An antibody Fv and its variants against a glutaredoxin domain-containing protein

The starting design was an antibody Fv that sat against a glutaredoxin domain-containing protein from Bacillaceae, with its heavy chain along a target strand and the preceding loop, and its light chain on the neighbouring helix. All structures and changes in binding described here were computed, and none was measured in an experiment. Residues are numbered sequentially along each chain, not by an antibody scheme.

Target: MKITVYINPACNPCKALKHWLWKNNVEFIEKDVINDESAAQELRNLNVNFTPYTVIETADVKHEVSGTDIKKISEILSLDETVKGL

Starting design: VH: QVQLQQSGPRLVRPSQTLSLTCAISGDSFSKDALKVSWIRQSPSRGLEWLGRTNFKDRSSDDYAVSVKSRITVNPDTSRNQFTLQLNSVTPEDTALYYCARPFGGSTPTPTPLAYWGQGTLVTVSS VL: QSALTQPASVSGSPGQSITISCTGTSSDVGGYDDVSWYQQHPDKAPKVLLYEGSISRSGVSSRFSGSKSGNTASLTISGLQAEDQADYHCSSYANGKYEVFGGGTKLTVL

Computed backbone of the complex, before any changes:
Amino acid sequence: MKITVYINPACNPCKALKHWLWKNNVEFIEKDVINDESAAQELRNLNVNFTPYTVIETADVKHEVSGTDIKKISEILSLDETVKGL
Amino acid sequence: QVQLQQSGPRLVRPSQTLSLTCAISGDSFSKDALKVSWIRQSPSRGLEWLGRTNFKDRSSDDYAVSVKSRITVNPDTSRNQFTLQLNSVTPEDTALYYCARPFGGSTPTPTPLAYWGQGTLVTVSS
Amino acid sequence: QSALTQPASVSGSPGQSITISCTGTSSDVGGYDDVSWYQQHPDKAPKVLLYEGSISRSGVSSRFSGSKSGNTASLTISGLQAEDQADYHCSSYANGKYEVFGGGTKLTVL
């Protein structure tokens, strides 16, 4: 499972999301769309112009989550936890 | 569980090259973002950050000015392992050497070192 | 090159609260939100307790808390217990790139 979070370093919602992921031991790849042009281009290729934006890739499915919707992220991760328990 | 396994103790003579290994196991994190920080510890200097090495994107590697001219790190992606070499050692390089994996794949800023190896004791003496 | 300054030692009795300081200039601490705290028992590697000044890792007791004031970050341990006897290290970064550790603080539980 691969989790990518596109962030703006000055963005308080981005900071809040990273803190929540840390507290729950959810590791992620952080991509700074302000200071990394490659990350900015990736976000544009997704047709997204806002942060934070989370992409969760499992073996079978790619999920995209806008903003700080931690309820949706928790649902996705619980489904993966159930499958991983096998 | 993520585990960082380091090579055993080293006794090295001044002017020689120190060689250490750090192997990562039990890690499901993306190899594209996999990286290791290097820290050493001595009674006189405490914890000293030596640098950061990435498996894939070597452009974000960085090393402390105090060692940058003497340090070489070679990733081995097939073994999930890094080999650190420190040239021209002196007794001041005597320390306990750690590799540690930061939380997540954040770069270039230092991030919390979530996983640590057990340390490799290095003694530099004649 | 700038140092993070910690007291060399602190002590407390079981049940008390103690505070360990970590002081630098504003440019040296990288922003006071960016301080991490590590606990190190004898013959063991450091273990991260807090990052970004105050955010605990899962499994870290709520007895450990972080705060900041001016150029000083602080680690507070409430309800002091014998197993808290260890070395404590703060870290931050310089110029946004290079990690810097404090000199370490030896906590003795009396």
């Amino acid at each position: 499972m691969k989790i990518t979070v596109y962030i703006n370093p000055a963005c308080n919602p981005c900071k809040a999301l990273k803190h929540w992921l840390w507290k729950n031991n959810v590791e992620f790849i952080e991509k700074d769309v302000i200071n990394d042009e490659s990350a900015a281009q990736e976000l544009r290729n997704l047709n997204v112009n806002f942060t934070p934006y989370t992409v969760i890739e499992t073996a079978d499915v790619k999920h995209e989550v806008s903003g700080t919707d931690i309820k949706k992220i928790s649902e996705i991760l619980s489904l993966d936890e159930t499958v991983k328990g096998l | 569980q993520v585990q960082l396994q380091q090579s055993g103790p080293r006794l090295v003579r001044p002017s020689q090259t120190l060689s250490l290994t750090c192997a990562i196991s039990g890690d499901s994190f993306s190899k594209d973002a996999l990286k290791v920080s290097w820290i050493r510890q001595s009674p006189s200097r405490g914890l000293e950050w030596l640098g950061r090495t990435n498996f894939k994107d070597r452009s974000s590697d960085d090393y402390a000015v105090s060692v940058k001219s003497r340090i070489t790190v070679n990733p081995d992606t097939s073994r999930n392992q890094f080999t650190l070499q420190l040239n021209s050692v002196t007794p001041e390089d005597t320390a306990l050497y750690y590799c540690a994996r930061p939380f997540g794949g954040s770069t270039p800023t230092p991030t919390p070192l979530a996983y640590w190896g057990q340390g490799t004791l290095v003694t530099v003496s004649s | 090159q700038s140092a993070l300054t910690q007291p060399a030692s602190v002590s407390g009795s079981p049940g008390q609260s103690i505070t360990i300081s970590c002081t630098g200039t504003s440019s040296d601490v990288g922003g006071y939100d960016d301080v991490s705290w590590y606990q190190q028992h004898p013959d063991k590697a450091p273990k991260v307790l807090l990052y970004e000044g105050s955010i605990s890792r899962s499994g870290v007791s709520s007895r450990f808390s972080g705060s900041k004031s001016g150029n000083t970050a602080s680690l507070t341990i409430s309800g002091l217990q014998a197993e808290d006897q260890a070395d404590y290290h703060c870290s931050s970064y310089a110029n946004g790139k290079y990690e810097v550790f404090g000199g370490g603080t030896k906590l003795t539980v009396l």

In CDR-H3, heavy Phe103 lay against target Trp22 and the stretch from Asn25 to Phe28. Heavy Arg101 formed a salt bridge with target Glu27, while heavy Gly104, Gly105 and Ser106 hydrogen-bonded to target Glu27, Phe28 and Glu30, respectively. In CDR-H1, heavy Phe29 covered target Glu27, Phe28 and Ile29. CDR-L2 and the nearby light framework gathered around target His19, Trp22 and Lys23.

Step 1 introduced heavy Pro108Thr + light Tyr51Trp + light Arg57Asn, and predicted binding was improved. Heavy Pro108 had made no stable contact, whereas threonine, with its hydroxyl group, hydrogen-bonded to target Asp32 and touched Asn35. Next door, heavy Thr107 gained a backbone hydrogen bond with target Glu30 and contact with Lys31. Both new light residues still met target Trp22, but Trp51 lost the contact with target His19 and Asn57 the hydrogen bond to target Asn25. The longer run of CDR-H3 contacts was the likeliest source of the gain, although no mutation was tested alone. This variant became the working design.

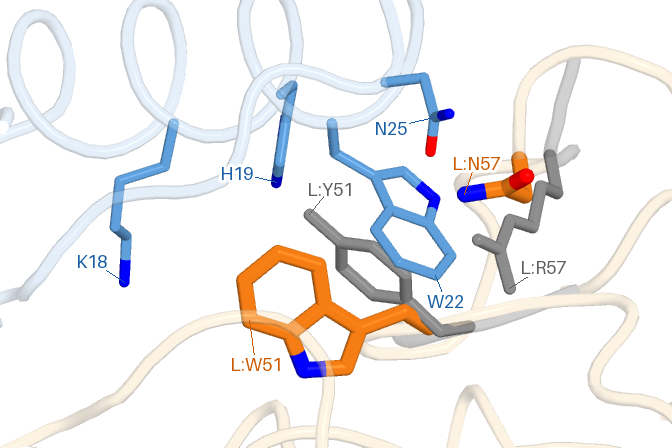
Light Tyr51Trp and Arg57Asn near target Lys18, His19, Trp22 and Asn25, with old side chains in gray, new ones in orange and target residues in blue. Here and below, any dashes link polar atoms that lie close in one sampled model; the discussion ignores those that don't recur across predictions.

Step 2 tried heavy Phe29Ile + light Ser56Arg, and predicted affinity was far lower. The variant could not be placed reliably on the target, so its contacts were unknown. Isoleucine may have covered target Glu27 to Ile29 less well than a flat ring, or the long arginine may have disturbed the hydrogen bond from the light Ser56 backbone to target Trp22. Neither mutation was kept.

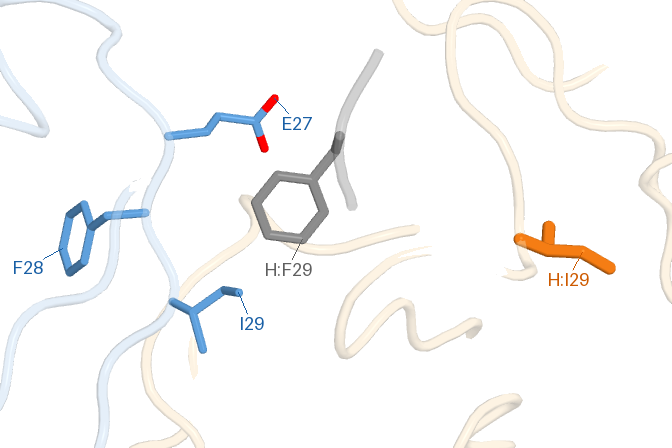
Heavy Phe29Ile, laid onto the working design's pose, beside target Glu27, Phe28 and Ile29.

In step 3, heavy Ser30Asn + heavy Gly104Met left predicted binding essentially unchanged. Heavy Asn30 only grazed target Lys2 and Ile29, where serine had made no lasting contact. Methionine rested on target Phe28, in place of glycine's backbone hydrogen bond to Glu27. Nearby, heavy Ser106 gained a hydrogen bond to target Glu30, but heavy Thr107 lost its hold on target Glu30 and Lys31. Gains and losses seemed to cancel, and the working design stood.

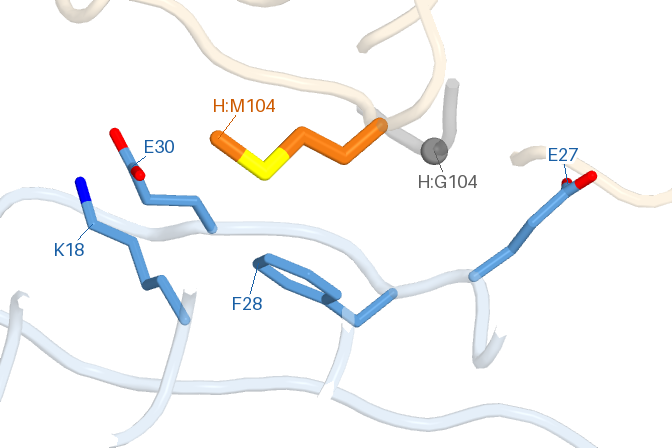
Heavy Gly104Met with target Lys18, Glu27, Phe28 and Glu30.

Step 4, heavy Gly105Ala + light Trp51Tyr, gave higher predicted affinity. The contacts did not explain why: alanine made the same backbone hydrogen bonds with target Phe28 and Glu30 as glycine, and the restored tyrosine met target Trp22 as tryptophan had. Alanine restricts a backbone more than glycine does and may have steadied the pairing, but tyrosine could also have been the better fit. Both were carried forward.

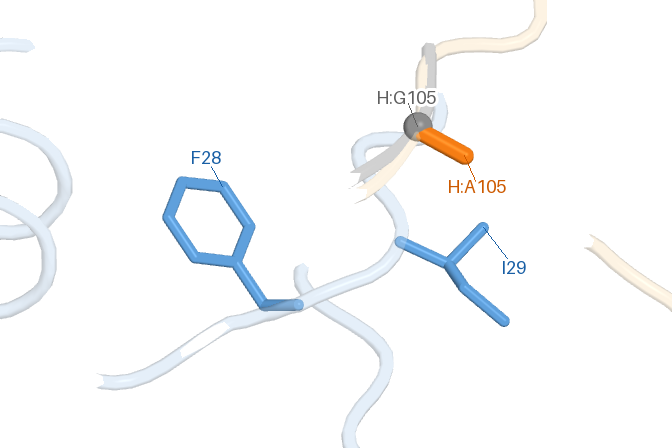
Heavy Gly105Ala beside target Phe28 and Ile29.

With heavy Ser30Val + heavy Ser106Arg in step 5, predicted binding was improved. Valine settled against target Lys2, which serine had not steadily reached. Arginine kept the packing against target Glu30 and added a salt bridge, matching a positive side chain to a negative one. Either new contact could have contributed, and both mutations entered the working design.

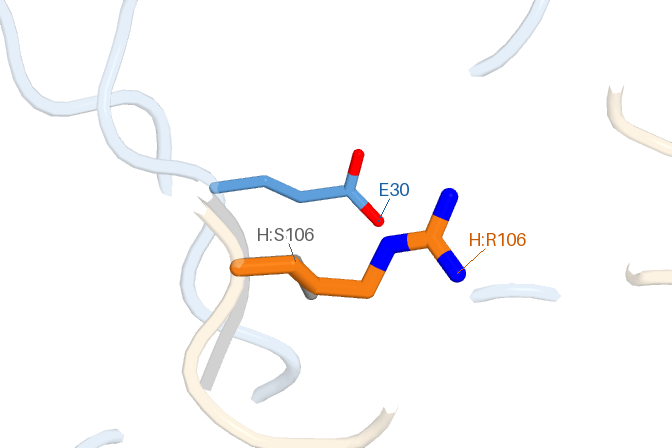
Heavy Ser106Arg next to target Glu30.

Step 6 made light Tyr51Phe + light Glu52Asp, and predicted affinity stayed about the same. Phenylalanine preserved the ring contact with target Trp22. In the working design, light Glu52 formed a salt bridge with target Lys18 but also lay near the like charge of target Glu30. The shorter aspartate scarcely reached the lysine, so an attraction and a repulsion may have been given up together. The pair was not adopted.

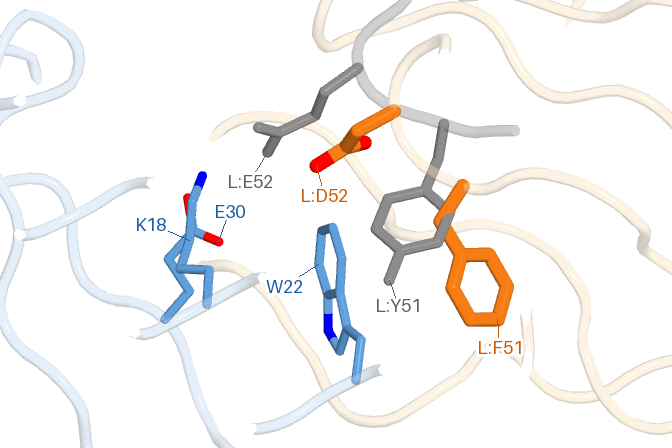
Light Glu52Asp and Tyr51Phe with target Lys18, Trp22 and Glu30.

Step 7 combined heavy Ala105Asp + heavy Thr107Gln + light Tyr51Thr, and predicted binding was sharply reduced. Heavy Thr107 had hydrogen-bonded to target Asp36 and to the backbone of Glu30, but glutamine retained only the packing against target Lys31. Heavy Asp105 kept its backbone bonds, though it brought a negative charge to an already acidic stretch of the target. Light Thr51 still touched target Trp22, without an aromatic ring, and light Ser58 lost its packing against target Lys23. Any of the mutations might have been costly, and all were dropped.

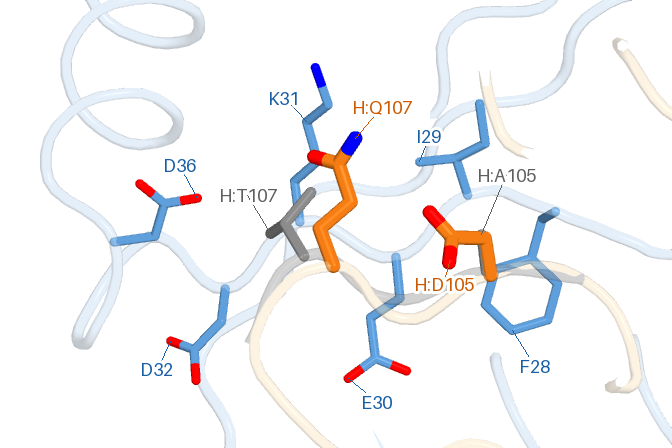
Heavy Thr107Gln and Ala105Asp alongside target Phe28 to Asp32 and Asp36.

For step 8, the mutations were heavy Ala33Asp + heavy Phe103Ser, and predicted affinity was much lower. No dependable bound structure emerged, leaving only the old contacts as a guide. Serine removed the ring that had spanned target Trp22, Asn25, Val26 and Glu27, while aspartate put a charge where alanine had met the nonpolar target Ile29. Both plausibly damaged hydrophobic packing, and the working design was retained.

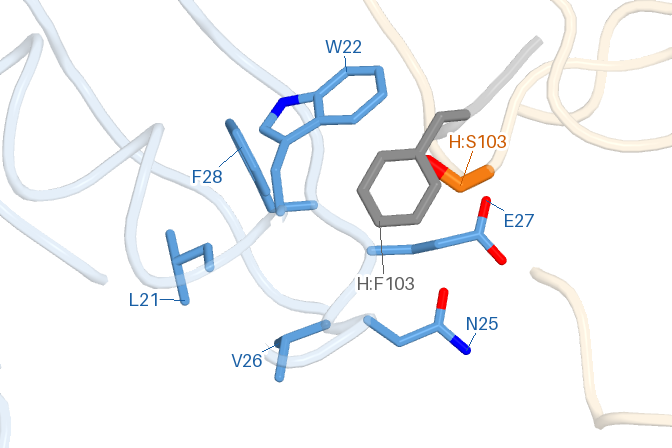
Heavy Phe103Ser, superimposed on the working design's pose, among target Leu21, Trp22 and Asn25 to Phe28.

Heavy Phe103Tyr + heavy Thr107Asn followed in step 9, and predicted binding was greatly reduced. The variant's position on the target was again uncertain. Although both substitutions were chemically modest, tyrosine's hydroxyl may have lacked room or a partner between target Trp22 and the adjoining loop. Asparagine, which lacks threonine's strand-favoring beta branch, may have failed to maintain the bonds to target Glu30 and Asp36. The variant was set aside.

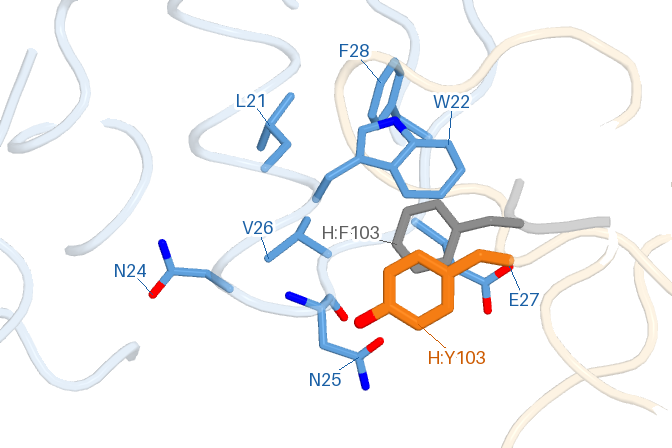
Heavy Phe103Tyr, laid onto the working design's pose, with target Leu21, Trp22 and Asn24 to Phe28.

Step 10 tested heavy Ala105Gly + heavy Thr107Ser, which gave far lower predicted affinity. The Fv shifted on the target. Glycine kept the backbone bond with target Phe28 but lost the one with Glu30, and serine merely brushed Glu30, giving up threonine's hydrogen bonds and its contact with target Lys31. Heavy Phe29 also slipped off target Phe28. Glycine had supported both backbone bonds before step 4, when heavy Thr107 was present, which pointed to the serine or to the combined flexibility of the pair. Neither was carried forward.

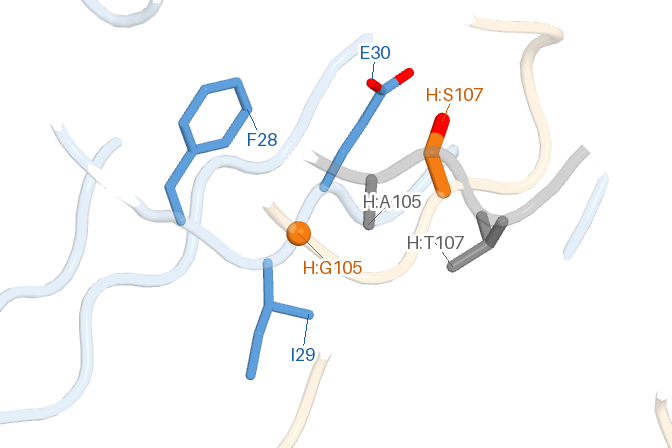
Heavy Thr107Ser and Ala105Gly near target Phe28, Ile29 and Glu30, with the old binder laid onto the new pose.

In step 11, heavy Phe103Asp + heavy Gly104Tyr + light Ser54Tyr strongly reduced predicted binding. There was no trustworthy pose to inspect. A small charged residue probably made a poor substitute for the ring beside target Trp22, and a bulky tyrosine may have distorted the loop where glycine's backbone had bonded to target Glu27. Light Ser54 had made no consistent contact, so its part was unclear. The working design stayed as it was.

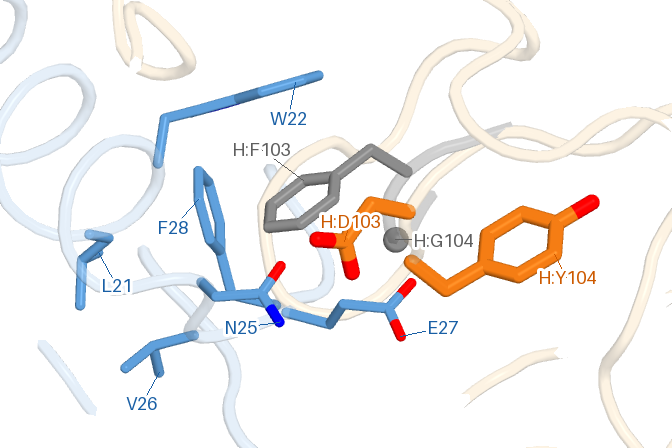
Heavy Phe103Asp and Gly104Tyr, superimposed on the working design's pose, near target Leu21, Trp22 and Asn25 to Phe28.

Step 12 paired light Tyr51Phe + light Ser56Gly, with predicted binding about unchanged. Phenylalanine again lay against target Trp22. Serine had only skimmed target His19, and glycine did the same with Trp22 and Lys23. Around them, light Ile55 and Ser58 gained backbone hydrogen bonds to target Trp22 and Lys23, respectively, while heavy Pro112 and light Ser58 lost packing against those residues. The exchange appeared even, and the mutations were not kept.

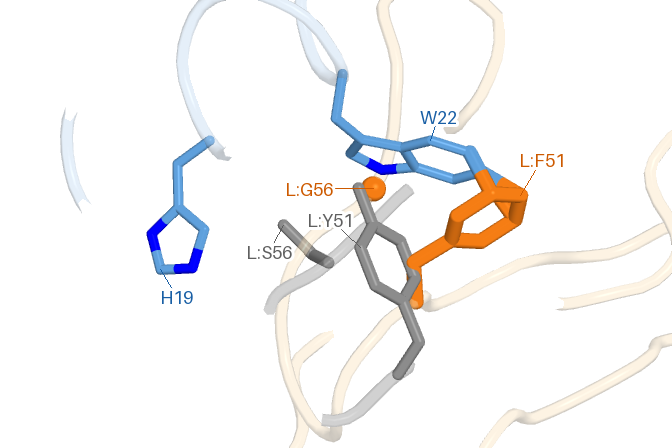
Light Tyr51Phe and Ser56Gly beside target His19 and Trp22.

After heavy Val30Asn + light Ser54Thr + light Ile55Pro in step 13, predicted affinity was much the same. Unlike serine, light Thr54 hydrogen-bonded to target His19 and pressed against it and Trp22. Proline traded isoleucine's contact with target His19 for a backbone bond to Trp22, and light Tyr51 reached target Lys18 and Glu30. However, heavy Asn30 hardly met target Lys2, where valine had rested, and heavy Pro112 and light Ser58 lost their packing against the helix. The new contacts seemed only to offset the old, so the working design remained.

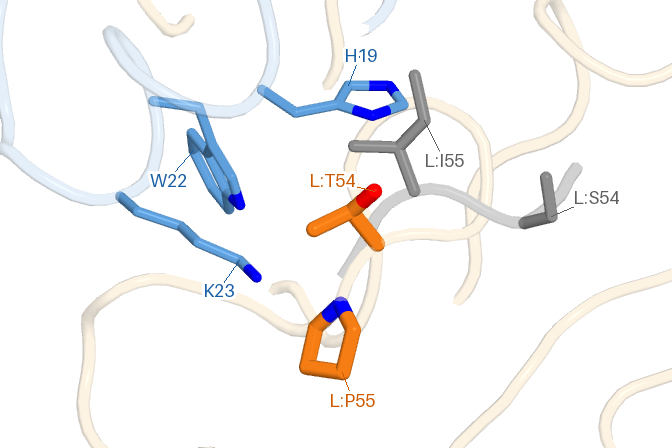
Light Ser54Thr and Ile55Pro with target His19, Trp22 and Lys23, the old binder laid onto the new pose.

Step 14 brought in heavy Phe29Lys + light Ile55Tyr, and predicted binding was severely reduced. Lysine made a backbone hydrogen bond to target Glu27 but lay against Met1 and Ile3, leaving the Glu27 to Ile29 surface that the ring had covered. Heavy Val30 also lost target Lys2. Since light Tyr55 touched target His19 as isoleucine had, the heavy mutation was the more likely cause. Both were discarded.

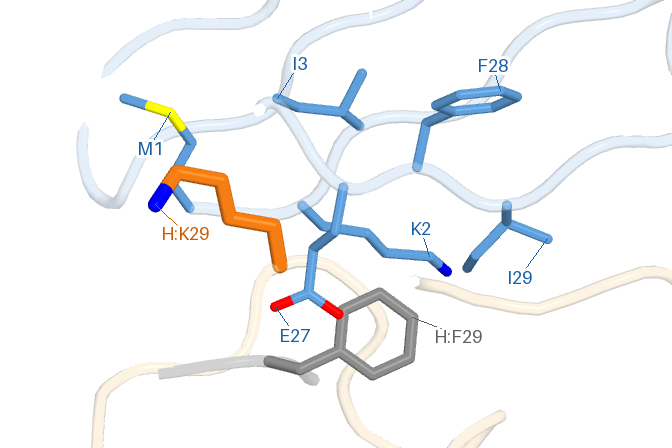
Heavy Phe29Lys with target Met1 to Ile3 and Glu27 to Ile29.

Step 15 applied heavy Phe29Gly + heavy Val30Asn + heavy Thr108Ser, and predicted affinity was far lower. Glycine replaced none of the ring's contacts, and asparagine only grazed target Lys2. Serine lightly touched target Glu30 and Asp32, where threonine had sat against Asp32 and Asn35, and the salt bridge from heavy Arg106 to target Glu30 disappeared. Heavy Val30Asn had been tolerated among other mutations in step 13, so suspicion fell mainly on the missing ring, perhaps compounded by the smaller serine. The variant was not adopted.

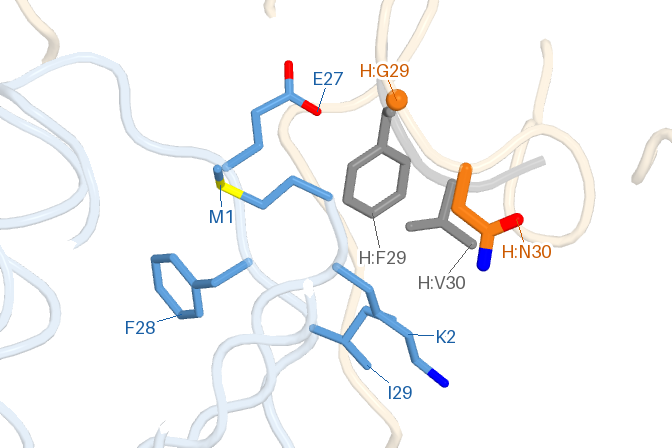
Heavy Phe29Gly and Val30Asn near target Met1, Lys2 and Glu27 to Ile29.

The best design overall was the one reached in step 5, with far higher predicted affinity than the start and a confidently modelled interface. It carried heavy Ser30Val + heavy Gly105Ala + heavy Ser106Arg + heavy Pro108Thr + light Arg57Asn, with light position 51 back at tyrosine.

Final design: VH: QVQLQQSGPRLVRPSQTLSLTCAISGDSFVKDALKVSWIRQSPSRGLEWLGRTNFKDRSSDDYAVSVKSRITVNPDTSRNQFTLQLNSVTPEDTALYYCARPFGARTTTPTPLAYWGQGTLVTVSS VL: QSALTQPASVSGSPGQSITISCTGTSSDVGGYDDVSWYQQHPDKAPKVLLYEGSISNSGVSSRFSGSKSGNTASLTISGLQAEDQADYHCSSYANGKYEVFGGGTKLTVL

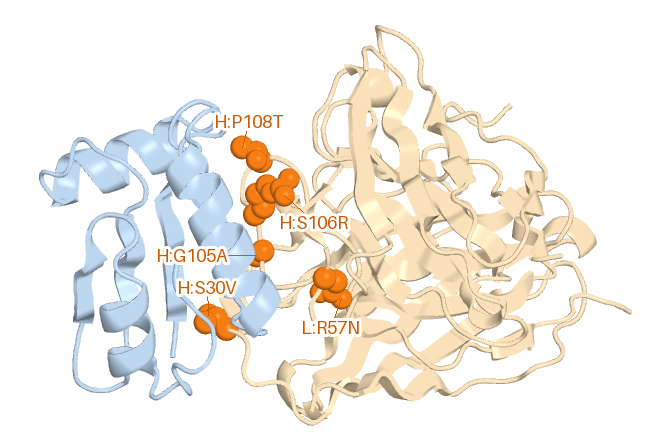
The whole final complex, with the target in pale blue, the binder in pale orange and the side chains that differ from the start as orange spheres.

Taken together, the predictions favored a CDR-H3 that paired backbone to backbone with target Phe28 and Glu30. Alanine at heavy 105 and threonine at heavy 107 suited that pairing, and threonine at heavy 108 extended the contact to target Asp32 and Asn35. Arginines at heavy 101 and 106 complemented target Glu27 and Glu30. The favored packing came from phenylalanine at heavy 103, beside target Trp22 and the loop, and at heavy 29, over target Glu27 to Ile29, supported by small nonpolar residues at heavy 30 and 33. The light chain appeared more tolerant, accepting tyrosine or phenylalanine at position 51 and several CDR-L2 changes with little predicted effect.

Because the mutations came in groups, the role of each position remained an inference. Still, every variant that replaced heavy Phe29, Phe103 or Thr107 had much lower predicted affinity, even when the substitute was a close relative. The predictions therefore favored keeping those residues, and avoiding new charges at the packing sites, extra negative charge along the acidic strand, or changes that loosened the backbone pairing.